# Nanobody substitutions against a dinitrogenase iron-molybdenum cofactor biosynthesis domain

The target was a dinitrogenase iron-molybdenum cofactor biosynthesis domain-containing protein from Planctomycetota.

Target sequence: MKVAIPHWQGRVSPVFDVAGNVMIVEINGGVEQSRQDVVFDVEEPQVRAARLAETGADVLVCGAISWPLEMAVSAAGIEVIPQTCGDVEGVLAAFIDGRLSQGAFLMPGCCGRRRRSRVRRRRGRP

Starting nanobody, numbered sequentially along its chain: QVQLVESGGGLVQVGGSLRLSCVVSGSFNRFAAMGWYRQAPGKRREMVADINNIKPPEYAGSVKGRFTISRDNAKKTSYLQMNNVKPEDTGVYYCRLDTFGDYWGQGTQVTVSS

All structures and outcomes were computed rather than measured, with each effect read from a comparison of predicted interfaces.

## 1. F31->S

We began in the binder's CDR1 with F31->S, and predicted affinity decreased sharply. The phenylalanine had rested against target M1, D58, V59, E79 and F95. With serine, the model could no longer place the binder reliably. A small polar side chain probably could not cover this partly hydrophobic patch. The starting design remained our template, the best design so far.

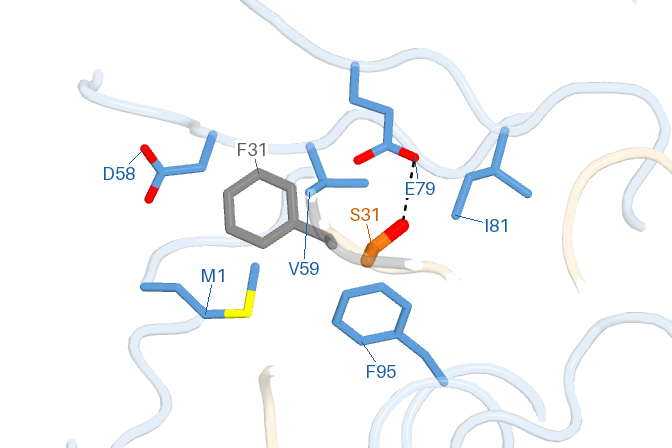
F31->S near target M1, V59, E79 and F95, with the old side chain gray, the new one orange and target residues blue. Each close-up shows one of several predicted models, with close polar atoms joined by dashes; the text counts only contacts that most of the models share.

## 2. D98->T and F100->Q

In CDR3, D98->T with F100->Q left predicted affinity about the same, and neither was kept. Threonine gave up the aspartate's hydrogen bonds to target S101. Glutamine, replacing a ring that lay against target I81 and P82, made hydrogen bonds to target T84 and the P82 backbone. Losses and gains may have cancelled.

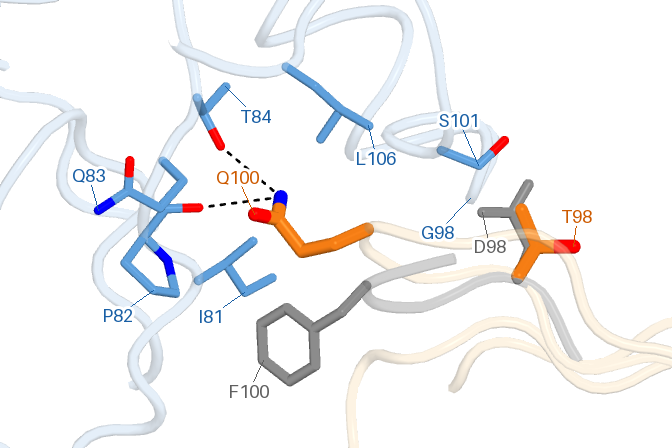
D98->T and F100->Q with target I81, P82, T84 and S101.

## 3. F100->Y

The CDR3 mutant F100->Y was, by the model, about as likely to bind as the template, which stayed in place. Tyrosine held on to target P82 but lost I81, and its added hydroxyl found no steady hydrogen-bond partner.

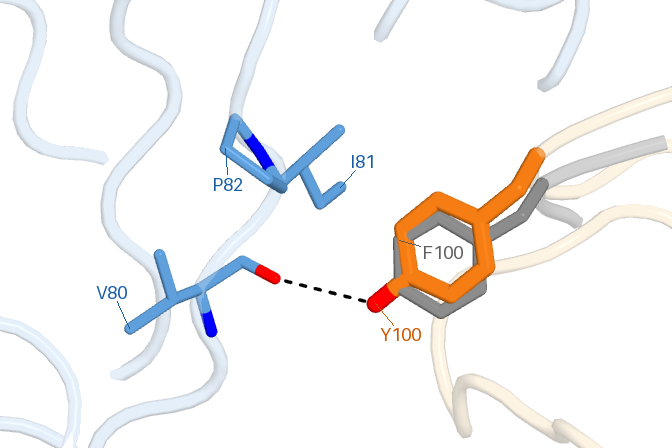
F100->Y beside target V80, I81 and P82.

## 4. A33->S and T99->S

With A33->S in CDR1 and T99->S in CDR3, predicted affinity increased. Locally, little changed: binder residue 33 still sat against target G98, and residue 99 still grazed target S101. New hydrogen bonds appeared elsewhere, from binder Y37 to target R99, binder D98 to the target L100 backbone, and the binder G101 backbone to target S101. The serines may have let their neighbours settle, though neither could be credited alone. Both entered the template.

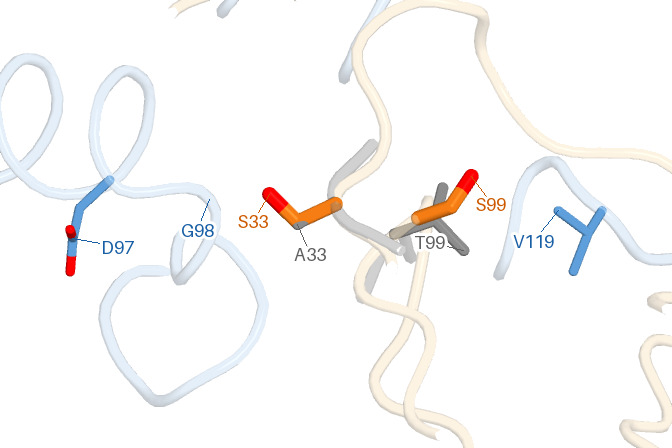
A33->S and T99->S with target D97, G98 and V119.

## 5. P56->D

Moving to CDR2, P56->D made binding less likely in the model and was dropped. Proline had leaned on target G29, whereas aspartate found no lasting contact. The binder shifted, and its Y37 lost the hydrogen bond to target R99. Proline's rigid ring may have supplied both a contact surface and a useful loop shape.

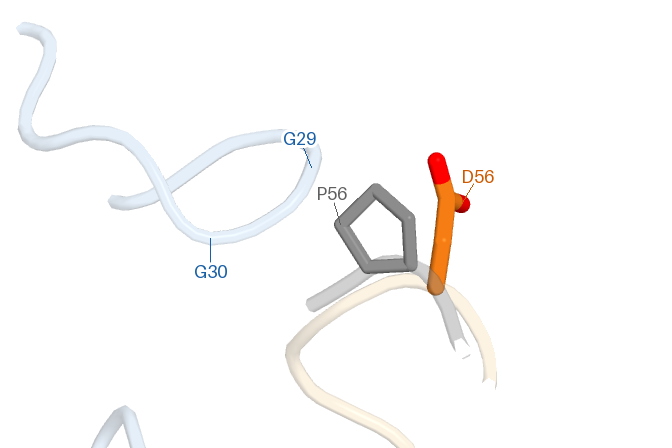
P56->D beside target G29 and G30.

## 6. S27->G

Back in CDR1, S27->G made no real difference to predicted affinity. Neither residue had a steady contact with the target, which may explain the tolerance. Binder D102 did come to rest against target S101, but the substitution was not carried forward.

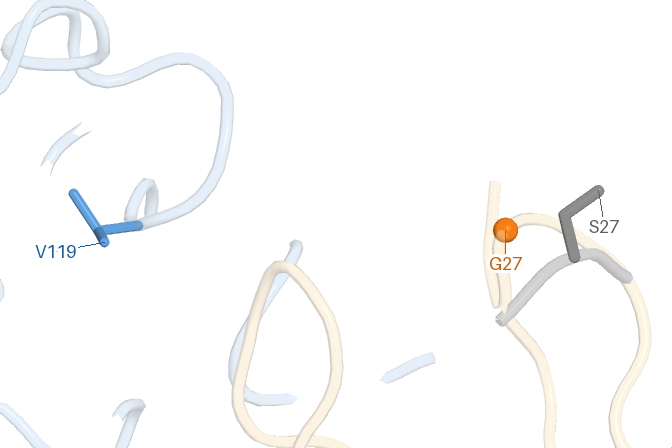
S27->G with target V119.

## 7. S27->G and F28->W

When S27->G was paired with its CDR1 neighbour F28->W, predicted affinity decreased, and the template stood. Binder F28 had made no stable target contact, and tryptophan only brushed target E79. Since S27->G alone had been neutral, suspicion fell on the tryptophan or the combination, although the contacts offered no clear cause.

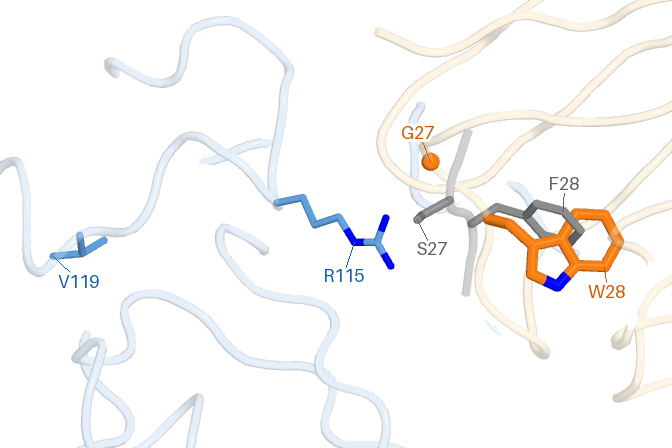
S27->G and F28->W with target R115 and V119.

## 8. D98->Q and S99->Q

Two CDR3 substitutions, D98->Q and S99->Q, lowered predicted affinity and were set aside. Binder D98 had hydrogen-bonded to the backbone of target L100 and S101 and to the S101 side chain. Both glutamines merely skimmed the target. Binder R30 gained a salt bridge to target E79, but binder F31 lost target F95. The longer, neutral amide perhaps fitted the target loop less well than aspartate, though its effect was not isolated.

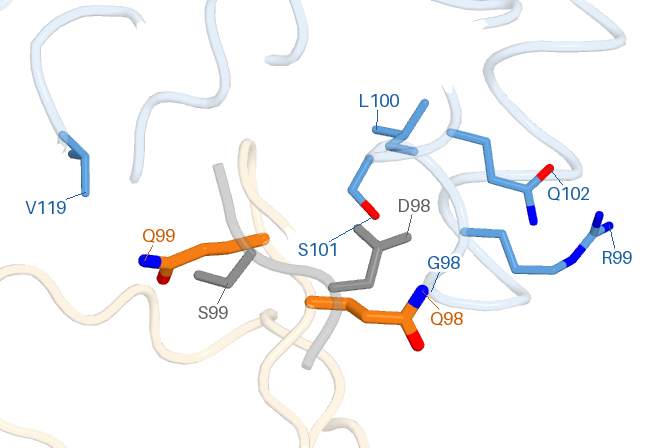
D98->Q and S99->Q near target G98, R99, L100 and S101.

## 9. N29->R and R96->K

Combining N29->R in CDR1 with R96->K in CDR3 gave a mutant less likely to bind, by the model. The new arginine kept asparagine's contact with target E79, adding a salt bridge to it and a hydrogen bond to the target V80 backbone. The lysine still left a positive charge near target R99. Meanwhile, binder F31, Y37 and D98 lost contacts with target F95, R99 and G98, respectively. Those losses may have outweighed an attractive new charge pair, and the template was unchanged.

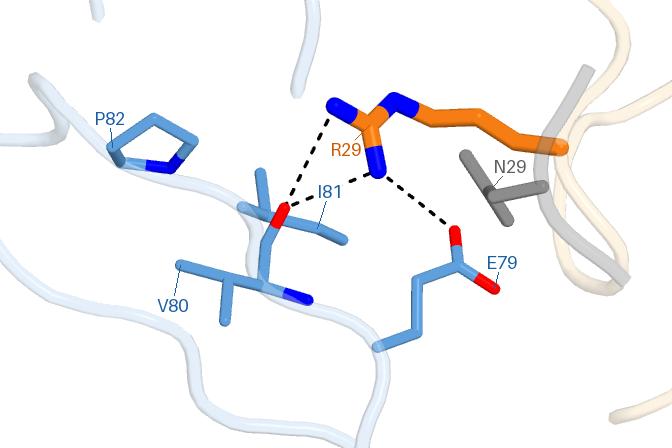
N29->R beside target E79, V80, I81 and P82.

## 10. F100->W

At CDR3 position 100, F100->W increased predicted affinity. In this template, phenylalanine had made only glancing contact with target E79, V80 and S101. Tryptophan hydrogen-bonded to the target V80 backbone, lay against target R116 and formed a backbone-to-backbone hydrogen bond with target R114.

An indole offers a broader face than a phenyl ring, plus an NH donor, and both plausibly helped. Binder R96 also escaped the like charge of target R99, although binder Y37 and G101 lost their hydrogen bonds. This mutant became the template.

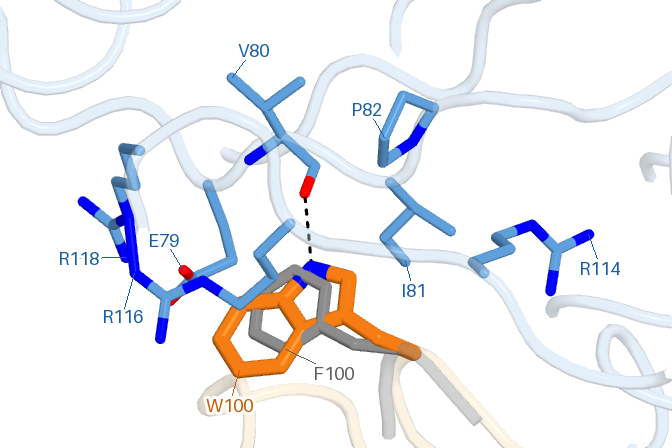
F100->W among target V80, I81, R114 and R116.

## 11. W100->Q

At the same position, W100->Q brought predicted affinity down, so tryptophan stayed. The contacts with target V80, R114 and R116 gave way to a hydrogen bond from the glutamine's backbone to target S101. Glutamine can donate hydrogen bonds too, which suggested that the indole's size and shape mattered.

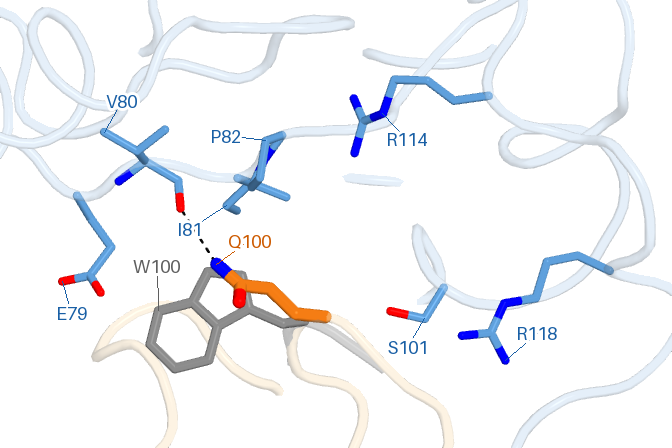
W100->Q with target V80, S101 and R114.

## 12. G101->S

One step along CDR3, G101->S decreased predicted affinity and was not kept. Glycine had lightly touched target S101, R113 and R114. The new serine hydrogen-bonded to the target R122 backbone, but next door, binder W100 lost its hold on target R114 and R116. Even a small side chain may have disturbed a loop shape that glycine allowed.

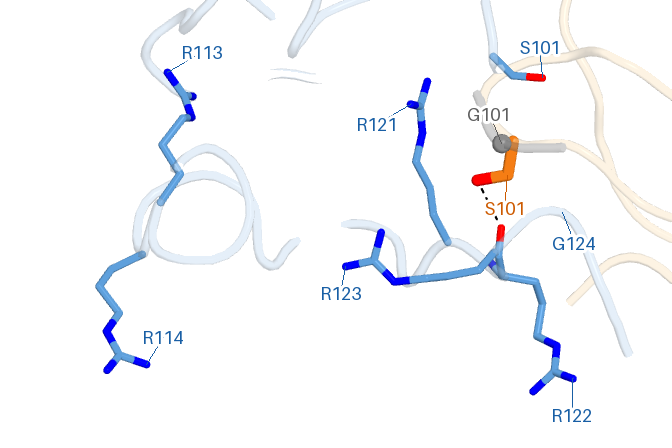
Binder G101->S with target S101, R113, R114 and R122.

## 13. G101->M and D102->Y

The CDR3 pair G101->M and D102->Y was modelled as less likely to bind, leaving the template as it was. Methionine only grazed target S101, while tyrosine sat against that residue as aspartate had. Binder D50 gained a salt bridge to target R99, but binder D98 lost contacts with target G98, R99 and S101. Added bulk may have displaced the loop, with either substitution potentially responsible.

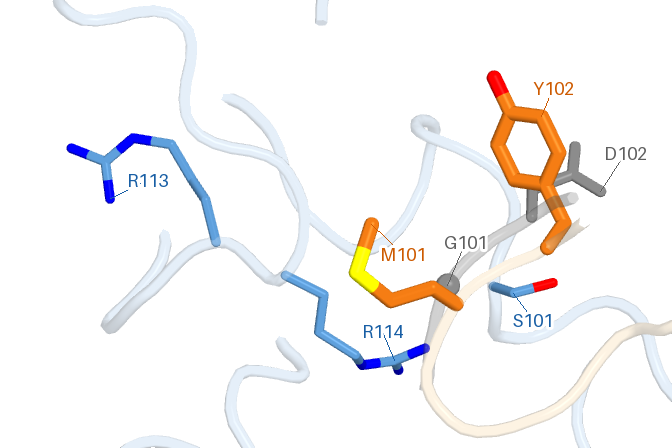
G101->M and D102->Y near target S101, R113 and R114.

## 14. D98->I and S99->D

After D98->I and S99->D in CDR3, predicted affinity fell, and both were discarded. Isoleucine still touched target R99, but its hydrocarbon side chain could not reproduce aspartate's hydrogen bonds to target L100 and S101. The new aspartate simply retained serine's backbone hydrogen bond to target S101, and binder W100 lost its bond to target V80. Moving the negative charge along by one residue apparently did not compensate.

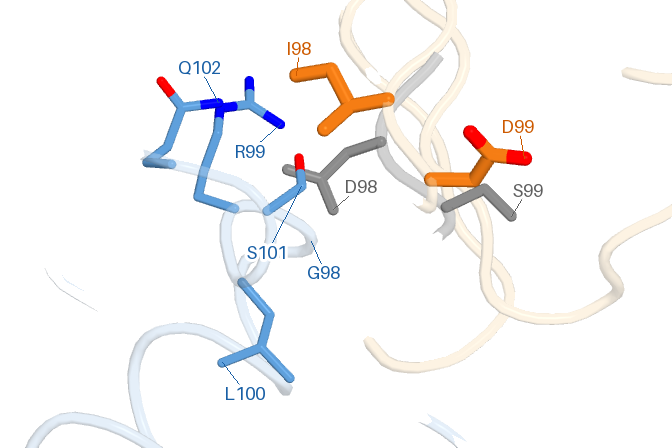
D98->I and S99->D with target G98, R99, L100 and S101.

## 15. F31->L and S99->F

Together, F31->L in CDR1 and S99->F in CDR3 produced a large decrease in predicted affinity. Leucine kept target V59 and E79 but lost M1, D58 and F95. Binder residue 99 exchanged its backbone hydrogen bond to target S101 for contact with target I81, and the whole binder moved. A poorly filled patch around binder residue 31 was one plausible cause, and new bulk at 99 another. Neither substitution was retained.

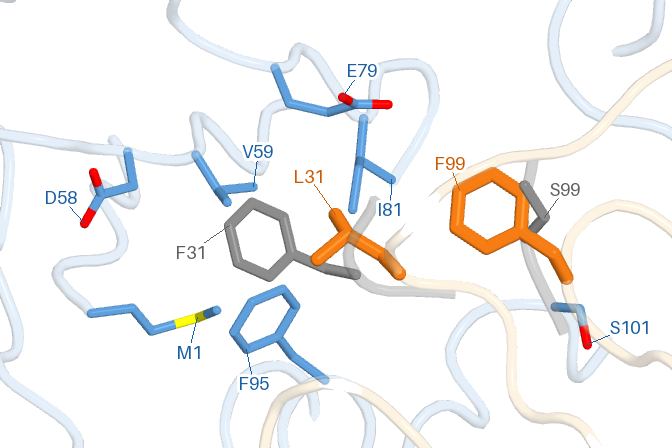
F31->L and S99->F with target V59, E79, I81, F95 and S101.

## 16. S33->F and D102->E

With S33->F in CDR1 and D102->E in CDR3, the model found binding less likely, and we kept the template. Phenylalanine reached target D97 as well as G98, while glutamate loosened aspartate's contact with target S101. Binder K55 lost packing against target D97, as did binder D98 against target R99 and S101. The ring may have crowded its neighbours, but the two effects could not be separated.

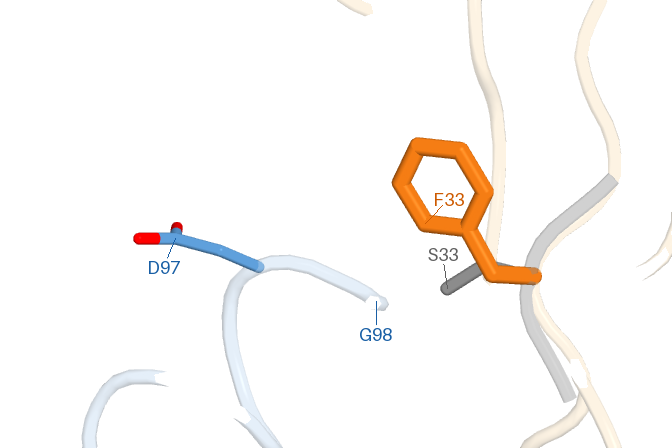
S33->F beside target D97 and G98.

## 17. G101->R

The CDR3 substitution G101->R cut predicted affinity steeply and was rejected. Arginine still brushed target S101 but lost glycine's light contacts with target R113 and R114. Farther away, binder R30 lost hydrogen bonds to target D58 and E79, despite gaining a salt bridge to the latter. A long, positive side chain probably suited neither the binder's loop nor this arginine-rich stretch of the target.

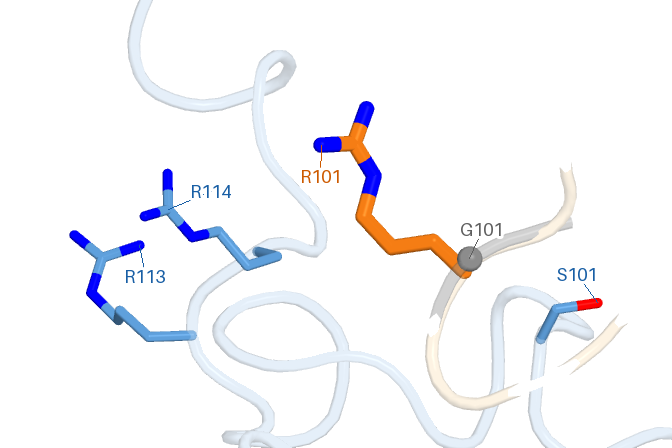
G101->R near target S101, R113 and R114.

## 18. F31->Y

In CDR1, F31->Y left predicted affinity essentially level and was not adopted. Tyrosine met target M1, D58, V59, E79 and F95 just as phenylalanine had. The shared aromatic ring seemed to be what this patch needed, with the hydroxyl simply tolerated.

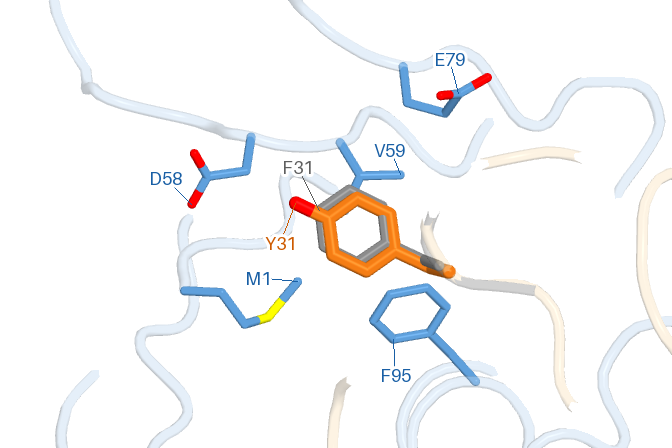
F31->Y against target M1, D58, V59, E79 and F95.

## The final design and what the predictions favored

The best design overall was mutant 10, carrying A33->S, T99->S and F100->W. Its predicted affinity was far above that of the starting nanobody, although the modelled interface was only moderately confident.

Final sequence: QVQLVESGGGLVQVGGSLRLSCVVSGSFNRFASMGWYRQAPGKRREMVADINNIKPPEYAGSVKGRFTISRDNAKKTSYLQMNNVKPEDTGVYYCRLDSWGDYWGQGTQVTVSS

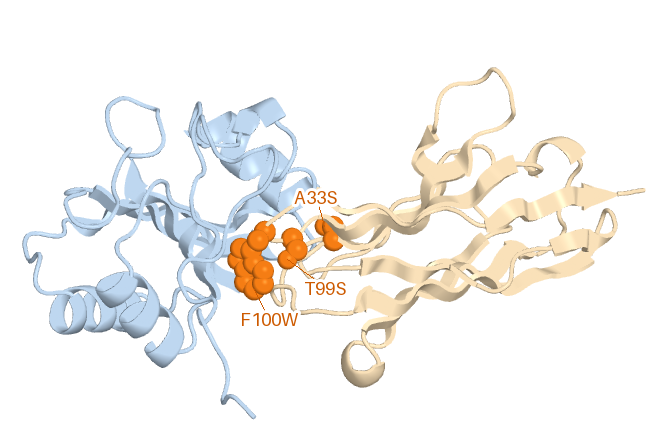
The whole final complex, with the target pale blue, the binder pale orange and side chains that differ from the start as orange spheres.

So what did this target want from a binder? The predictions favored two aromatic anchors. One was phenylalanine or tyrosine at binder position 31, covering the patch around target V59 and F95. The other was tryptophan at 100, reaching target V80, R114 and R116.

Around those anchors, they favored proline at binder position 56, glycine at 101 and the pair of small serines at 33 and 99. Aspartate at 98 supplied hydrogen bonds to target L100 and S101, although it was never changed alone and threonine was tolerated alongside F100->Q. Binder R30, N52, I54 and K55 also carried contacts, including salt bridges to target D58 and D97, but were never varied.

The predictions argued most strongly against serine at binder position 31 and arginine at 101, and against combining leucine at 31 with phenylalanine at 99. More broadly, they tended to disfavor new contacts that came at the expense of those made by binder F31, D98 and W100.